The surface that this nanobody covers on its target, a STAS-like domain-containing protein from Gammaproteobacteria, is formed by two helices and the strand between them. Aliphatic side chains lie near its middle, with polar and charged groups around them. Every structure and effect described here is computed, and none has been checked by experiment.

Target sequence: MNTIKVFELSGKNAVSIQGGRKLHEKIKDDLLAGRSVELDFEGVKIFASPFFNSSIGVFIKDIPIQTLMQRLEVKNLEQNGKELLNHVIDNAIRYYKSEGSIKNAFDEDPSEH

Starting nanobody sequence: QVQLQESGGGLVQPGGSLRLSCAASGTKDSFKFFGWYRQAPGKERELVASIFIRDLEFYAESVEGRFTISRDNVKNTLYLQMNSLKPEDTAMYYCRDFFWSSWGQGTQVTVSS

Residues are numbered sequentially along each chain, without an antibody numbering scheme. Each variant is compared with the reference, the best design up to that point, beginning with the starting nanobody.

The combination of F33L, F98R and F99H is computed to be unfavorable. In the reference, these phenylalanines of CDR1 and CDR3 cover the target's Met69, Val74, Leu85, Asn86 and Ile89. The variant cannot be placed reliably on the target, plausibly because a smaller side chain and two polar ones are poor partners for this largely nonpolar patch.

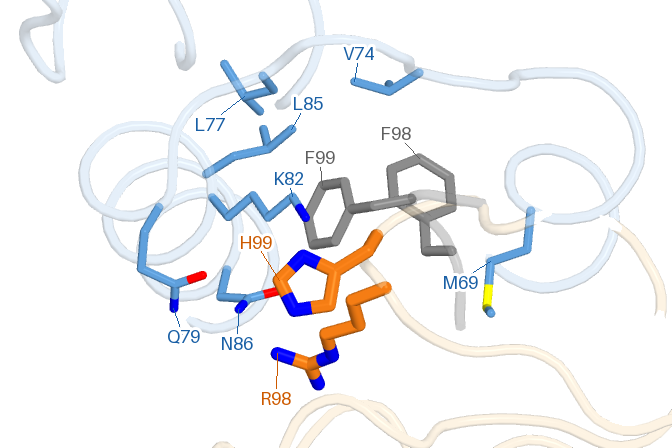
F98R and F99H, laid onto the reference pose near the target's Met69, Val74 and Leu85, with old side chains gray, new ones orange and target residues blue. Dashes in these pictures mark polar contacts in a single prediction; a bond that most other predictions lack is treated as absent in the text.

With I53L and R96F, predicted affinity is lower. Ile53 in CDR2 rests against the target's Asp90, and Arg96 in CDR3 forms a salt bridge with its Glu73. Phenylalanine cannot keep that charge pair, which may matter more than the conservative leucine substitution, but the variant's pose is too uncertain to tell.

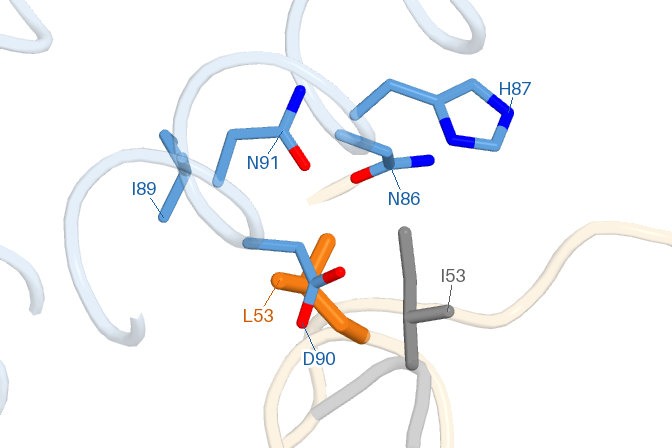
I53L, laid onto the reference pose near the target's Ile89 and Asp90.

A variant carrying D29R and F98E is predicted to bind more weakly. Arginine could in principle relieve the repulsion between Asp29 in CDR1 and the target's Glu83. Glutamate, however, puts a charge where Phe98 meets the target's Met69 and Ile89, a probable cost, and no dependable binding mode emerges.

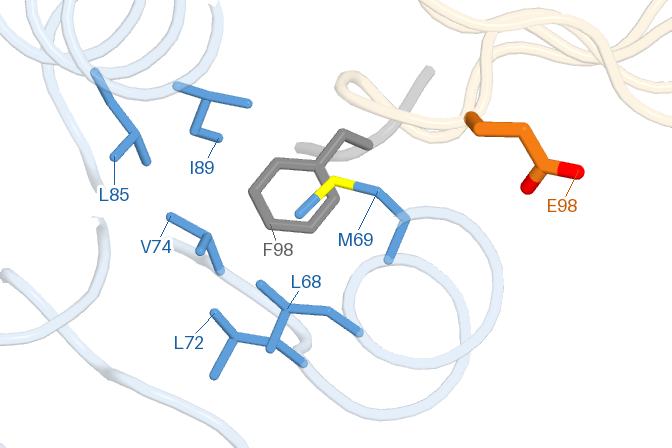
F98E beside the target's Met69, Leu72 and Ile89.

Together, K32L, F33W and F58Y are predicted to be tolerated, with essentially no change, and the reference stays. Leu32 reaches the target's Asn86, whereas Lys32 has no lasting partner, and Trp33 trades the target's Asn86 and Ile89 for Met69. In CDR2, Tyr58 keeps the target's Gln66 but gives up Ile65, and Phe52 leaves Met69. Gains and losses appear to cancel.

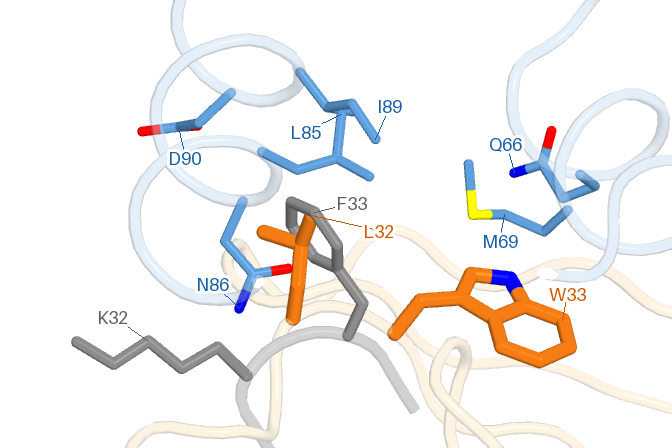
K32L and F33W with the target's Met69, Asn86 and Ile89.

The CDR2 changes R54I and D55N are predicted to be damaging. Arg54 lies close to the like-charged Arg94 of the target, and Asp55 makes no persistent contact, so neutralizing them might seem harmless. Yet the variant has no well-defined position on the target, and the reference contacts do not explain why.

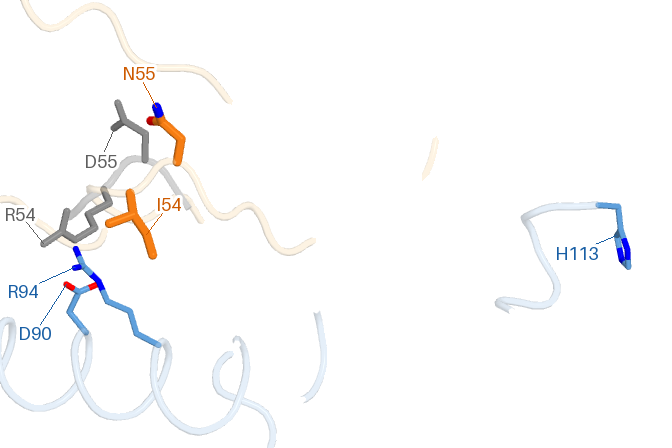
R54I and D55N near the target's Asp90 and Arg94.

Predicted affinity is lower for K32T, F33Y and S50R. Lys32 has no regular partner, but Phe33 lies on the target's Asn86 and Ile89, and Ser50 in CDR2 on its Met69. An added hydroxyl and a long, charged side chain may fit poorly there, although the modelled complex is too uncertain to show it.

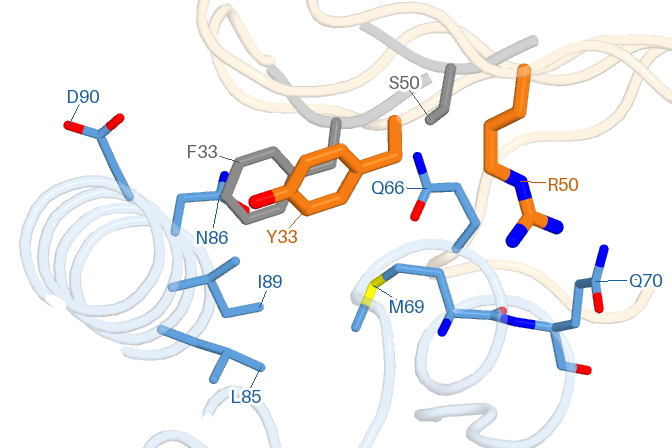
F33Y and S50R near the target's Met69, Asn86 and Ile89.

R54H with L56W leaves predicted affinity about the same, and the pair is not retained. His54 lies against the target's Arg94 without the former charge repulsion, and Trp56 settles on its Ile93 and Lys97, which Leu56 only grazes. Extra contact at this edge evidently need not bring a gain.

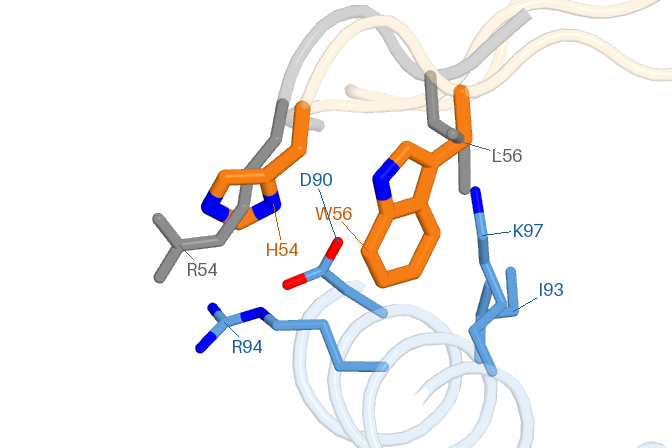
R54H and L56W with the target's Ile93, Arg94 and Lys97.

The set S30D, K32R and F98W is computed to be favorable and becomes the reference. Trp98 keeps the phenylalanine's contacts with the target's Met69 and Ile89, extends to Ile65, Leu68 and Leu72, and hydrogen-bonds to the Leu72 backbone. The indole offers both a larger nonpolar face and an NH donor, making it the likeliest contributor, though it is not tested alone. Arg32 also gains the target's Asn86, while Asp30 has no stable partner and Phe52 loses the target's Ile93.

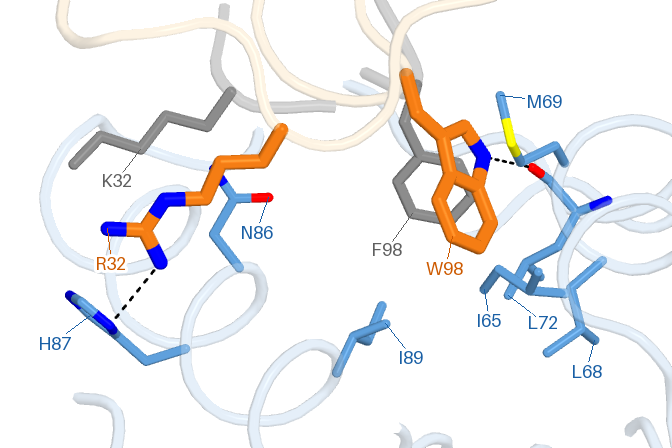
F98W and K32R with the target's Leu68, Met69, Leu72, Asn86 and Ile89.

Introducing R32Q, F52Y and R96G is computed to be unfavorable. Gln32 still meets the target's Asn86, and Tyr52 its Ile65 and Met69, but glycine abolishes the salt bridge to its Glu73. That loss is the most evident explanation. Elsewhere, Phe99 gains the target's Lys82 and Phe33 loses its Asp90.

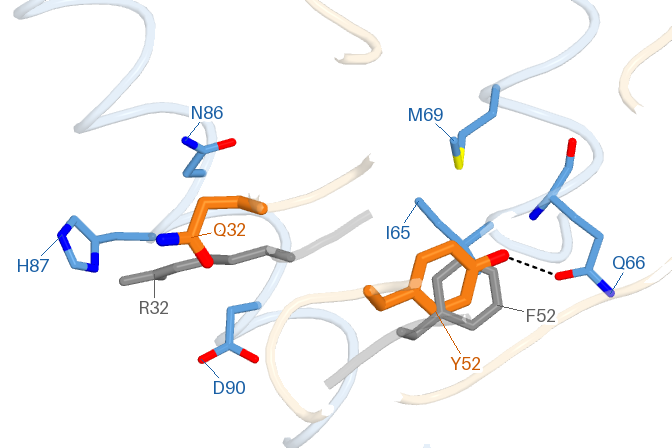
R32Q and F52Y with the target's Ile65, Met69 and Asn86.

The CDR3 changes F99L and W100N are predicted to be advantageous, and both are carried forward. Leu99 retains the target's Val74, Leu85 and Asn86 while releasing Ile89, so an aromatic ring seems unnecessary here. Trp100 has no consistent contact, and Asn100 merely brushes the target's Lys82 and Asn86. The contacts offer no clear reason for the gain.

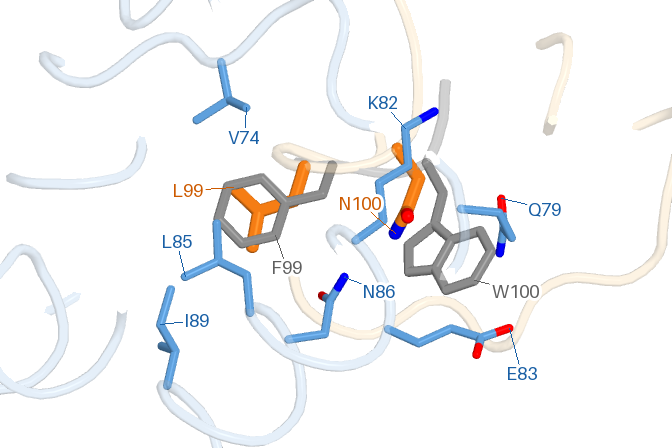
F99L and W100N with the target's Val74, Lys82, Leu85 and Asn86.

With R32Y and F52N, the nanobody is predicted to bind more tightly, giving a new reference. Arg32, which by now forms a salt bridge with the target's Asp90, gives way to a tyrosine lying along Asn86, His87 and Asp90 of that helix. The binder's Arg54 takes over the salt bridge and also packs against the target's Arg94. Asn52 drops the phenylalanine's contact with the target's Ile65. The benefit may come from adding a ring against the helix while Asp90 stays paired.

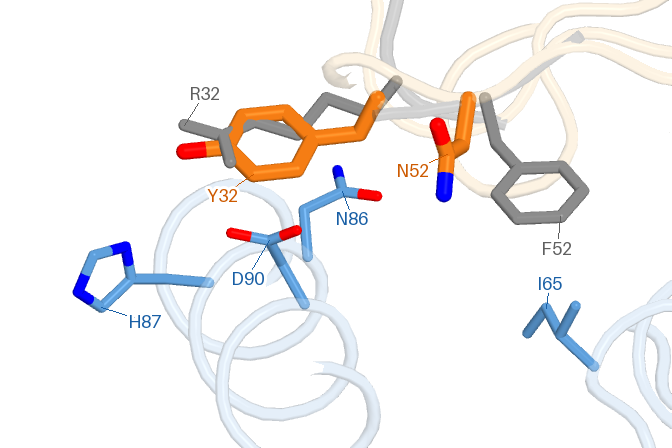
R32Y and F52N with the target's Ile65, Asn86, His87 and Asp90.

F33L combined with S50R is predicted to be severely damaging. Phe33 in the reference spans the target's Ile65, Met69, Ile89, Asp90 and Ile93, of which Leu33 keeps only Met69. Arg50 touches the same methionine as the serine it replaces, but the nanobody shifts and Tyr32 loses the target's Asp90. Leucine is probably too small to bridge the helices, and arginine may crowd the interface.

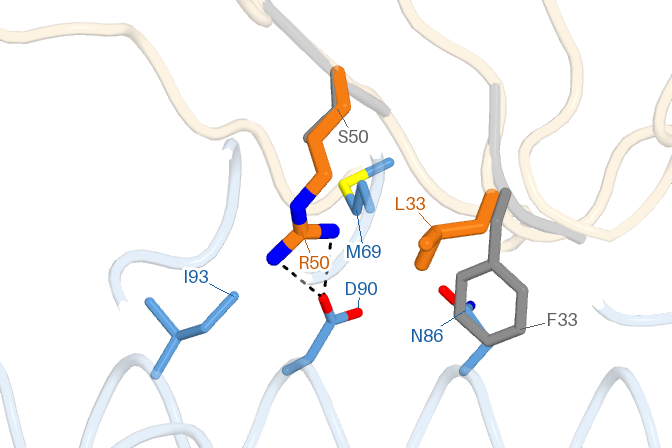
F33L and S50R near the target's Met69 and Ile93, with the old binder laid onto the new pose.

Predicted affinity is far lower with S50K and L99G. Lys50 hydrogen-bonds to the target backbone at Met69 and Leu72 and pairs with Glu73, which the framework's Tyr37 also engages, but the binder is displaced. Gly99 gives up the leucine's packing on the target's Val74, Leu85 and Asn86. Tyr32 slides from the target's His87 and Asp90 to Glu83, and Phe33 loses its Ile65. The new polar bonds apparently cannot repay the lost packing.

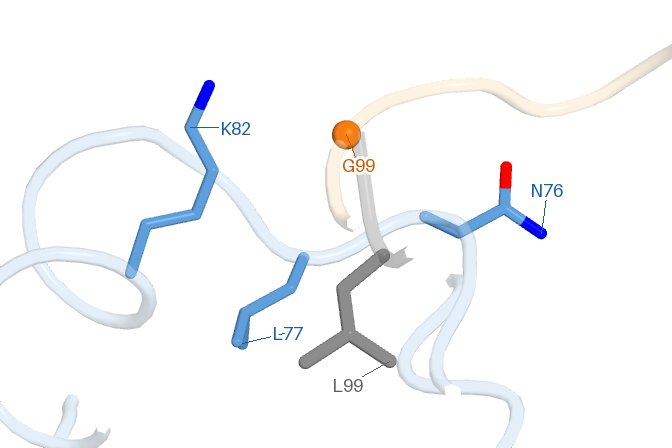
L99G near the target's Asn76, Leu77 and Lys82, with the old binder laid onto the new pose.

The variant with R54F and W98Y is predicted to bind much more weakly. Phenylalanine cannot maintain Arg54's salt bridge to the target's Asp90, and tyrosine is unlikely to reproduce Trp98's broad packing and its hydrogen bond to the target's Leu72. No trustworthy pose is obtained, and either loss could be responsible.

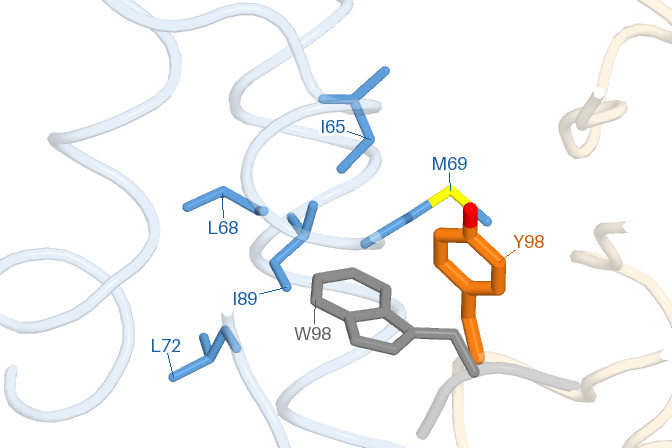
W98Y, laid onto the reference pose near the target's Leu68, Met69 and Leu72.

In CDR1, F33Y with G35S is computed to be unfavorable. Tyr33 retains the target's Met69, Ile89 and Ile93 but loses Ile65 and Asp90, while Ser35, like the glycine, only skims Met69. Tyr32 also parts from the target's His87 and Asp90, and Ser50 from its Met69. Either added hydroxyl may disturb a close fit.

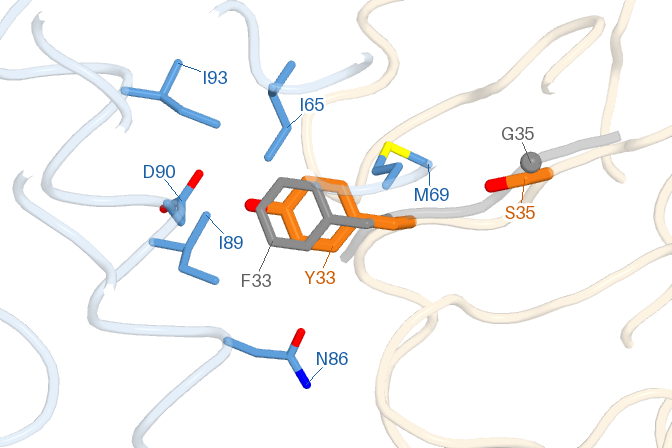
F33Y and G35S with the target's Ile65, Met69, Ile89 and Ile93.

F34L and S101E are predicted to be advantageous, and both are kept. In CDR1, Leu34 has the same marginal contact with the target's Met69 as phenylalanine. In CDR3, where Ser101 has no lasting partner, Glu101 lies against the target's Lys75 and hydrogen-bonds to its Asn76 backbone. The longer, acidic side chain plausibly secures this edge, even though Tyr32 loses the target's His87.

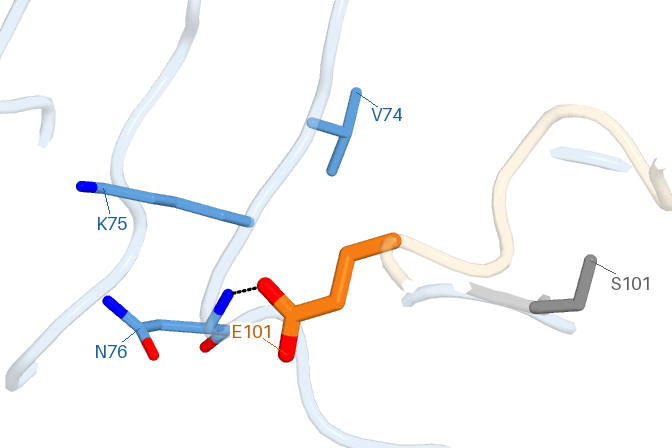
S101E with the target's Lys75 and Asn76, with the old binder laid onto the new pose.

This variant is the best design overall, with a confidently modelled interface and a predicted affinity far above that of the start. It carries S30D, K32Y, F34L, F52N, F98W, F99L, W100N and S101E.

Final nanobody sequence: QVQLQESGGGLVQPGGSLRLSCAASGTKDDFYFLGWYRQAPGKERELVASINIRDLEFYAESVEGRFTISRDNVKNTLYLQMNSLKPEDTAMYYCRDWLNESWGQGTQVTVSS

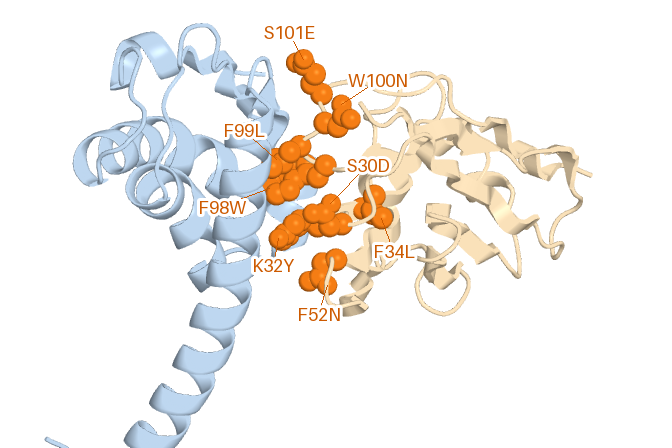
The final complex, with the target pale blue, the binder pale orange and side chains that differ from the start as orange spheres.

The predictions favor a binder that fills the nonpolar center of this site. Tryptophan at binder position 98 covers the target's Ile65, Leu68, Met69, Leu72 and Ile89 and bonds to the backbone, phenylalanine at 33 bridges the helices, and leucine at 99 suffices against Val74 and Leu85. Around this core, they favor the binder's Tyr32 along the target's Asn86 and Asp90, arginines at 54 and 96 paired with the target's Asp90 and Glu73, and glutamate at 101 beside its Lys75 and Asn76. The framework's Tyr37, Arg45 and Leu47 add hydrogen bonds at the target's Met69 and Gln70.

Because the changes come in groups, the cautions are inferences. The predictions argue against a charge or tyrosine at binder position 98, leucine or tyrosine at 33, glycine at 99 and removal of Arg96. Position 50 appears best left small, since every variant placing a long, basic side chain there, next to the target's Met69, is predicted to bind more weakly.